Designing a minibinder for NifZ

The target is protein NifZ from Klebsiella oxytoca: MRPKFTFSEEVRVVRAIRNDGTVAGFAPGALLVRRGSTGFVRDWGVFLQDQIIYQIHFPETDRIIGCREQELIPITQPWLAGNLQYRDSVTCQMALAVNGDVVVSAGQRGRVEATDRGELGDSYTVDFSGRWFRVPVQAIALIEEREE

The starting binder is: GKLKNVLYLFYVKDKDGNWILFANVYVEGDDPEEVLKEFKKQLKEFVEKYKDKFGDDVEEVKKYLEEAKSIQEASKRFEEVMKKYFQ

This is the structural model for those sequences.
């Protein structure tokens, strides 16, 4: 197993990182790192099931937080709006119509079930109350979680 | 939700049975005539954007879409066009 990122490399977090109960000074489930935050690699280790965990220093908060390799991208990689992940909770930003009929209302909640790179750019399969629709990235937004 | 801020989605089914989001059209407005006009305008812009797929038929396809008298009819005509030129 080879680490993707090296010491002092600047990286961006692509999902919110919450306390799994192991970070002292924060409640379990508390938000530790906001999605899109940037920081610098300080260390890394390999854990059970060959998972690489990076210790990332986030200058804005002066915290060192463990992040999984799949949670990080290089700072040189463009950060794309609407880069949602499987199982993210989302709201629909406008009414969606199929065959001229509205099938999803603005404000309706859904969950990402799949991602796809199509001819029109990134799209997501979203479960809107048991009905699955593939929708373009501009149609949905991540539901923000409470911050401390 | 606001009925006047509608994203119209268009799908085709691929050979494996998967639904592919092929095109979308976003239209604002309360006036049915203006909404239909804008809807058809965006379908024609799609045709122009992908004119290589339509070859010499670009203007005929645009005319076919323009003749629709409702969003439902325009949507049906656009699905027919997608089947003919993108299959």
């Amino acid at each position: 197993m080879r680490p993707k990122f090296t010491f002092s490399e600047e990286v961006r977090v692509v999902r919110a990182i919450r306390n799994d109960g192991t970070v002292a000074g924060f409640a379990p489930g508390a938000l530790l790192v906001r999605r899109g935050s940037t920081g610098f690699v300080r260390d890394w280790g390999v854990f059970l099931q060959d998972q690489i965990i990076y210790q990332i220093h986030f200058p804005e908060t002066d915290r060192i937080i463990g992040c999984r390799e799949q949670e990080l991208i290089p700072i040189t990689q463009p950060w794309l709006a609407g880069n949602l992940q499987y199982r993210d909770s989302v709201t629909c930003q406008m009414a969606l119509a199929v065959n001229g009929d509205v099938v999803v209302s603005a404000g309706q909640r859904g969950r990402v079930e799949a991602t796809d790179r199509g001819e029109l750019g990134d799209s997501y399969t979203v479960d809107f109350s048991g009905r699955w629709f593939r929708v373009p990235v501009q149609a949905i937004a991540l539901i923000e979680e409470r911050e401390e | 939700g606001k009925l006047k801020n509608v994203l119209y989605l268009f799908y085709v089914k691929d050979k494996d049975g998967n639904w592919i989001l092929f095109a979308n059209v976003y239209v604002e407005g309360d006036d049915p005539e203006e909404v239909l006009k804008e809807f058809k305008k965006q379908l024609k812009e799609f045709v122009e954007k992908y004119k290589d797929k339509f070859g010499d038929d670009v203007e005929e396809v645009k005319k076919y879409l323009e003749e629709a008298k409702s969003i439902q009819e325009a949507s049906k005509r656009f699905e027919e066009v997608m089947k003919k030129y993108f299959q």

All structures and outcomes here come from comparing computer predictions, not from measurements.

Could you say whether the binder attaches better after F22→L + K63→E + Q72→K?

Prediction: Yes, it attaches better, and this becomes the working design. On the binder's third helix, Q72 only grazes the target, whereas positively charged K72 forms a salt bridge with target D101. Binder E79 also gains a hydrogen bond to the backbone of target N99. Position 22 stays at the interface's edge and 63 outside it. The charge pairing may help, but no edit is tested alone.

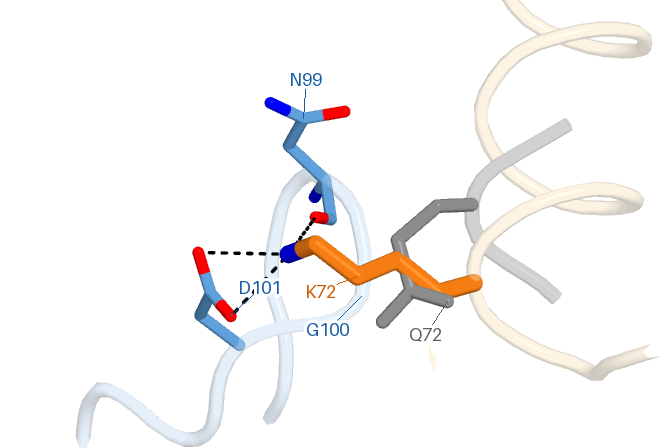
Q72→K beside target N99, G100 and D101, with the old side chain gray, the new one orange and target residues blue. Throughout, dashed lines are the polar contacts of just the one model drawn; some don't hold up in repeat predictions, and the text doesn't count them.

Should Y26→H + K76→R be avoided?

Prediction: No, the pair boosts binding and is kept. On the binder's second strand, the smaller histidine ring rests against target M94 as tyrosine does, while position 76 has no lasting contact. Binder N24 gains a hydrogen bond to target Q138 and binder E79 loses its bond to target N99, a trade that leaves the gain unexplained.

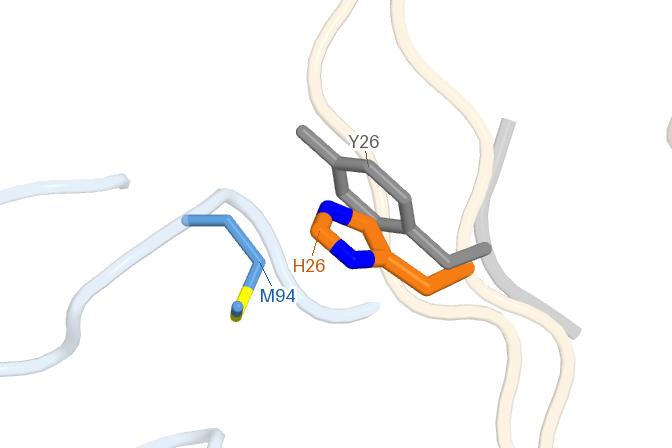
Y26→H next to target M94.

In what direction, if any, would N5→Y + Y8→W + N24→Y move binding?

Prediction: Sharply downward, so the working design stands. Beforehand, binder N5 pairs backbones with target A95, binder Y8 lies against target A97, and binder N24 bonds to target Q138. Afterward, the binder cannot be placed reliably. Three larger side chains may crowd the interface or disturb the binder's sheet.

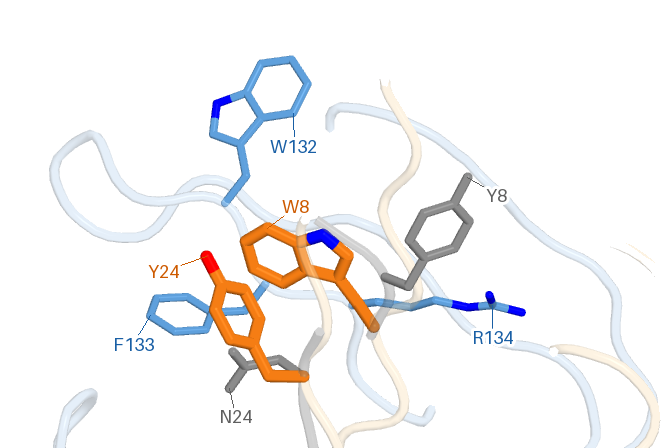
Y8→W + N24→Y near target W132, F133 and R134, with the old binder overlaid on the new pose.

May I ask whether L22→M + N24→S + P32→E reduces the binder's hold?

Prediction: No, the hold is about the same, and the edits are dropped. Binder M22 reaches target E119, the shorter S24 gives up the bond to target Q138, and position 32 stays clear. Binder Y50 and E79 gain hydrogen bonds while binder L21 leaves target R134, so gains and losses may cancel.

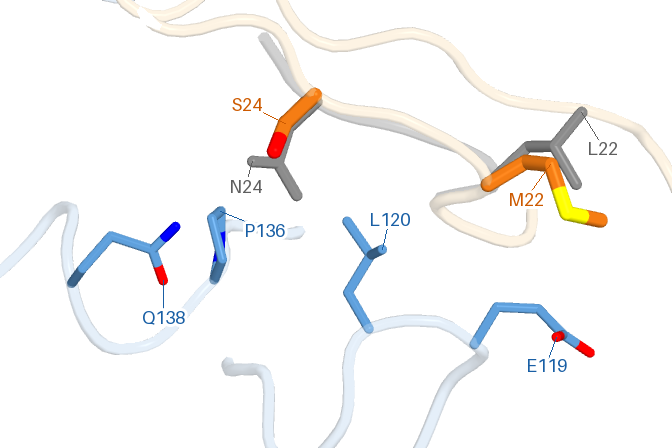
L22→M + N24→S among target E119, L120, P136 and Q138.

Does the binder attach better after Y11→H + Y50→H?

Prediction: No, about as before, so nothing is carried forward. Binder H11 loses tyrosine's packing against target V98 and R134 but keeps the hydrogen bond to the R134 backbone, suggesting that the bond matters more. Binder position 50 only skims the target with either ring.

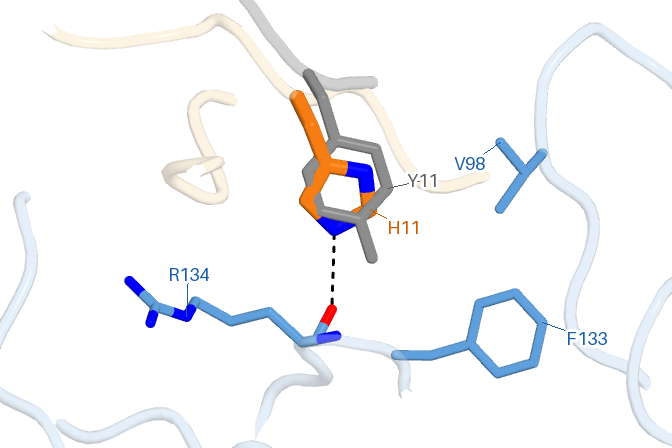
Y11→H beside target V98, F133 and R134.

Is N24→S + E38→D + K44→F a combination to avoid?

Prediction: No, it improves binding, and all three edits join the working design. Binder S24 trades the bond to target Q138 for faint contact with target P136 and Q138. Positions 38 and 44, on the binder's first helix, make no steady contact. The contacts do not explain the gain, and N24→S also appears in an earlier neutral round.

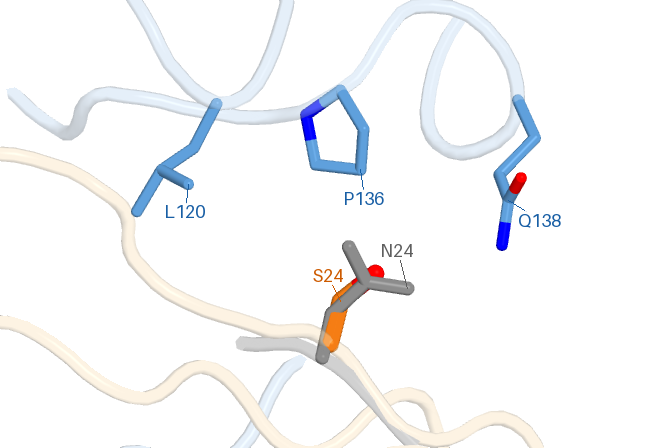
N24→S near target L120, P136 and Q138.

Which way, if any, does V6→F + K72→R + E79→H move binding?

Prediction: Far downward, and the edits are discarded. In the working design, binder V6 rests on target A95, K72 pairs with target D101, and E79 bonds to target N99. The edited binder has no dependable placement. A bulky ring on the pairing strand or altered polar contacts could be responsible.

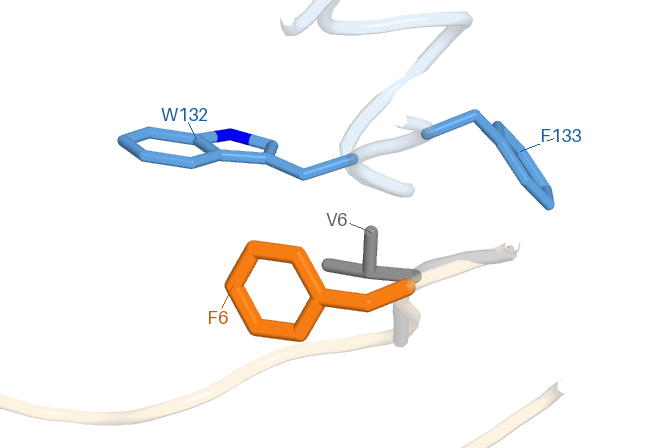
V6→F near target W132 and F133, with the old binder overlaid on the new pose.

Does I20→L + L21→Y + L22→F loosen the binder's hold?

Prediction: Yes, the hold is reduced, and the working design stays. Binder L21 covers target V135 and P136, but Y21 shifts to target L120, while binder F22 takes over that patch. Position 20 remains marginal, and binder W19 loses its backbone bond to target R134. The larger rings appear to rearrange how the second strand meets the target.

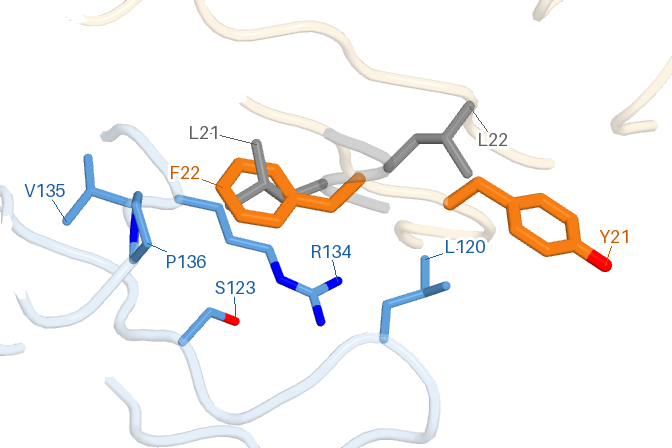
L21→Y + L22→F among target L120, R134, V135 and P136.

Could you tell me whether L3→V + K4→L + E63→K makes the binder attach better?

Prediction: No, it attaches much as before, and the edits are left behind. None of these positions steadily touches the target. Binder K72 nevertheless loses its salt bridge to target D101, which suggests that this pairing is not essential.

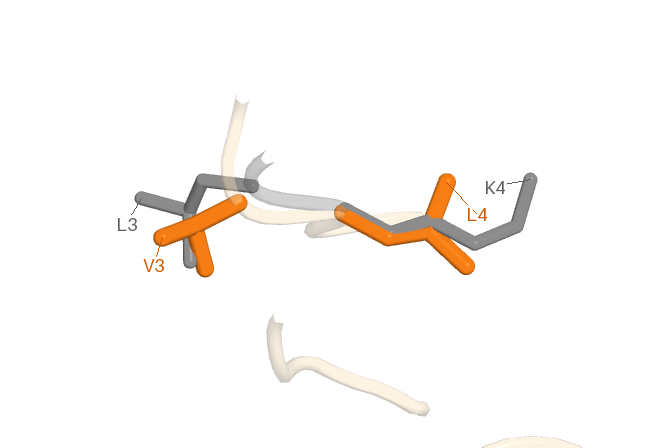
L3→V + K4→L, with no target residue near enough to draw.

Should one steer clear of N5→V + L9→I + L21→Q?

Prediction: Yes, binding drops steeply, and the set is rejected. Beforehand, binder N5 and L9 pair backbones with target A95 and A97, and binder L9 and L21 both press on target P136. Afterward, no trustworthy complex emerges. Isoleucine branches closer to the backbone and glutamine is polar, so either might spoil this nonpolar fit.

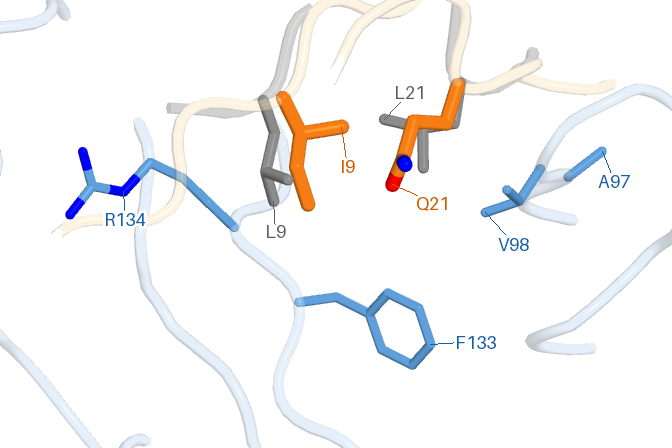
L9→I + L21→Q near target A97, V98, F133 and R134, with the old binder overlaid on the new pose.

In what direction, if any, would Y50→H + Y64→E shift binding?

Prediction: Neither way; it stays roughly put, as does the working design. Binder H50 loses tyrosine's contact with target L120, and position 64 stays off the interface. That contact may be dispensable, or offset by a new bond from binder K72 to the backbone of target N99.

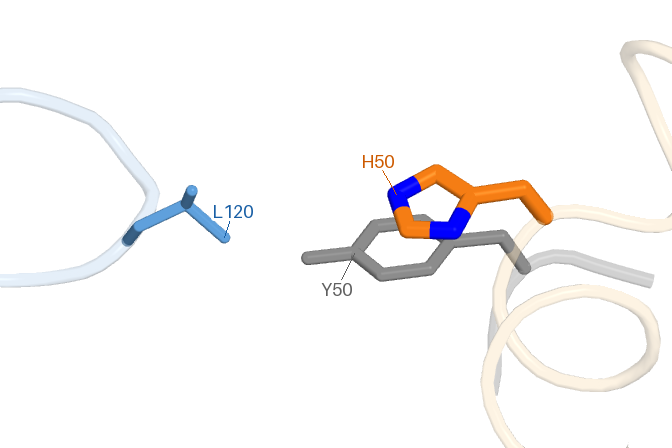
Y50→H near target L120.

Do you mind my asking whether D16→N + E79→Q + M82→L weakens the hold?

Prediction: The hold is essentially unaffected, and the edits are not kept. Binder E79 bonds to the backbone of target N99, whereas uncharged Q79 merely brushes that residue, so the bond seems optional. Binder positions 16 and 82 have no stable target contact.

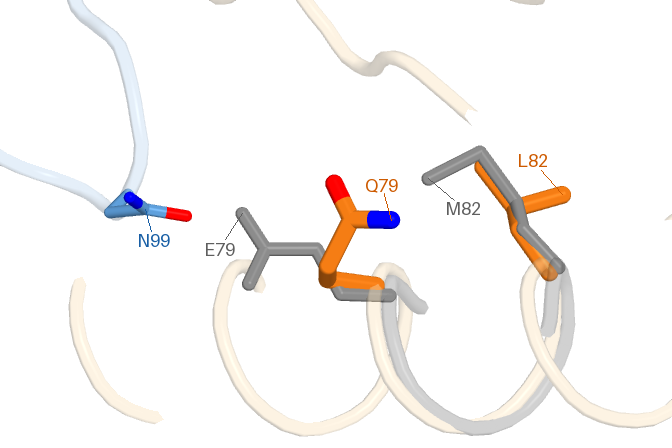
E79→Q + M82→L with target N99.

Is attachment any better after L22→F + R77→K?

Prediction: No, the binder attaches less well, and the pair is set aside. Binder position 22 moves from target L120 to E119, while 77 stays out of contact. Binder L7, W19 and H26 lose contacts with target A139, R134 and M94, respectively. Both rounds restoring F22 fare worse, suggesting that its rigid ring fits poorly, though neither isolates it.

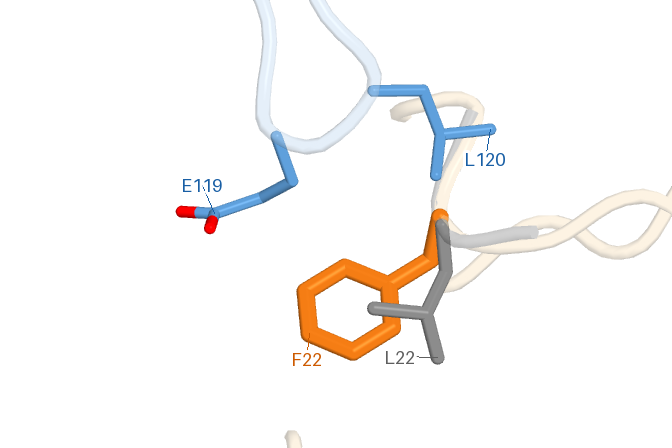
L22→F beside target E119 and L120.

Should L7→I + S24→M + K72→Y be avoided?

Prediction: Yes, binding falls greatly, so the working design is unchanged. Binder I7 keeps the backbone pairing but loses leucine's reach to target P136 and A139. Binder M24 settles on target L120 and P136, possibly displacing binder L21, which leaves that proline. Binder Y72 swaps the salt bridge for contact with target G100. Disturbed packing around target P136 is a plausible cause.

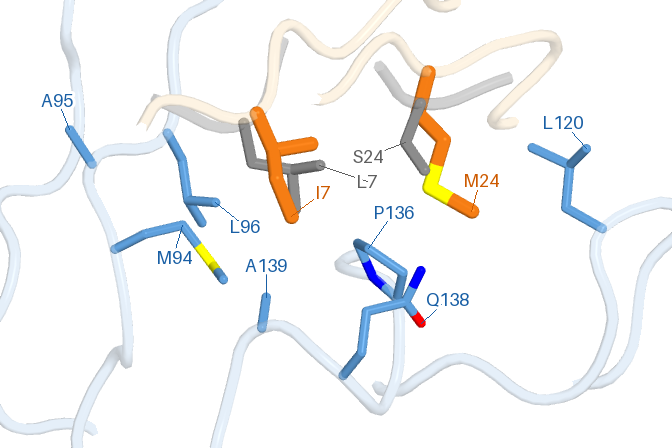
L7→I + S24→M among target M94, L96, L120, P136 and A139.

Where, if anywhere, does Y11→D + H26→M take binding?

Prediction: Steeply downward, and neither edit is adopted. Binder D11 gains a salt bridge with target R134 but loses the bond to its backbone and the contact with target V98. Binder M26 still meets target M94. Binder W19 also loses its backbone bond, and binder L21 leaves target P136. Given the tolerated H11, charge seems a poor substitute for a ring that reaches the target backbone.

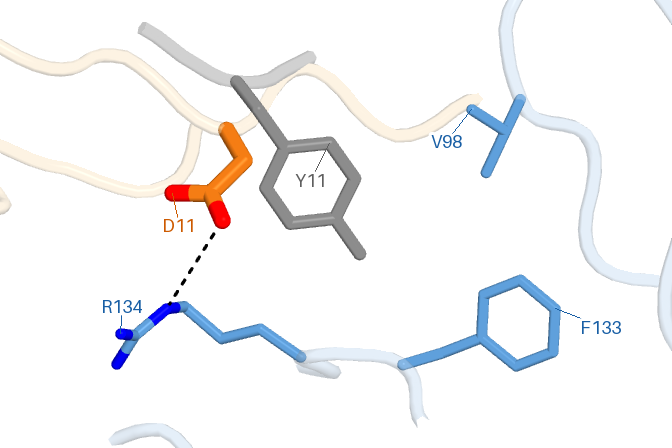
Y11→D beside target V98, F133 and R134.

The best design carries F22→L + N24→S + Y26→H + E38→D + K44→F + K63→E + Q72→K + K76→R and is predicted to bind far better than the start, with a confidently modelled interface: GKLKNVLYLFYVKDKDGNWILLASVHVEGDDPEEVLKDFKKQLFEFVEKYKDKFGDDVEEVKEYLEEAKSIKEASRRFEEVMKKYFQ

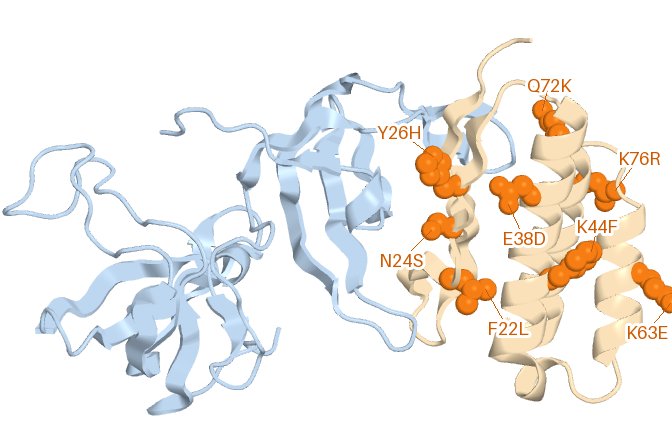
The whole final complex, with the target pale blue, the binder pale orange and side chains changed from the start as orange spheres.

What does NifZ want from a binder?

The predictions favor a strand whose positions 5, 7 and 9 pair backbones with target A95 and A97, with binder V6 and Y8 packed alongside. They favor leucines at binder 7, 9 and 21 around target P136, a hydrogen-bonding ring at 11, and a backbone bond from binder W19 to target R134. At the edges, they lean toward binder L22, a small residue at 24 and H26 against target M94. Binder K72 and E79 suit target D101 and N99, although those contacts appear dispensable.

Since the edits come in groups, the warnings are inferences: avoid extra bulk at binder 5, 6, 8, 22 and 24, isoleucine at 7 or 9, aspartate at 11, and polar or aromatic replacements at 21.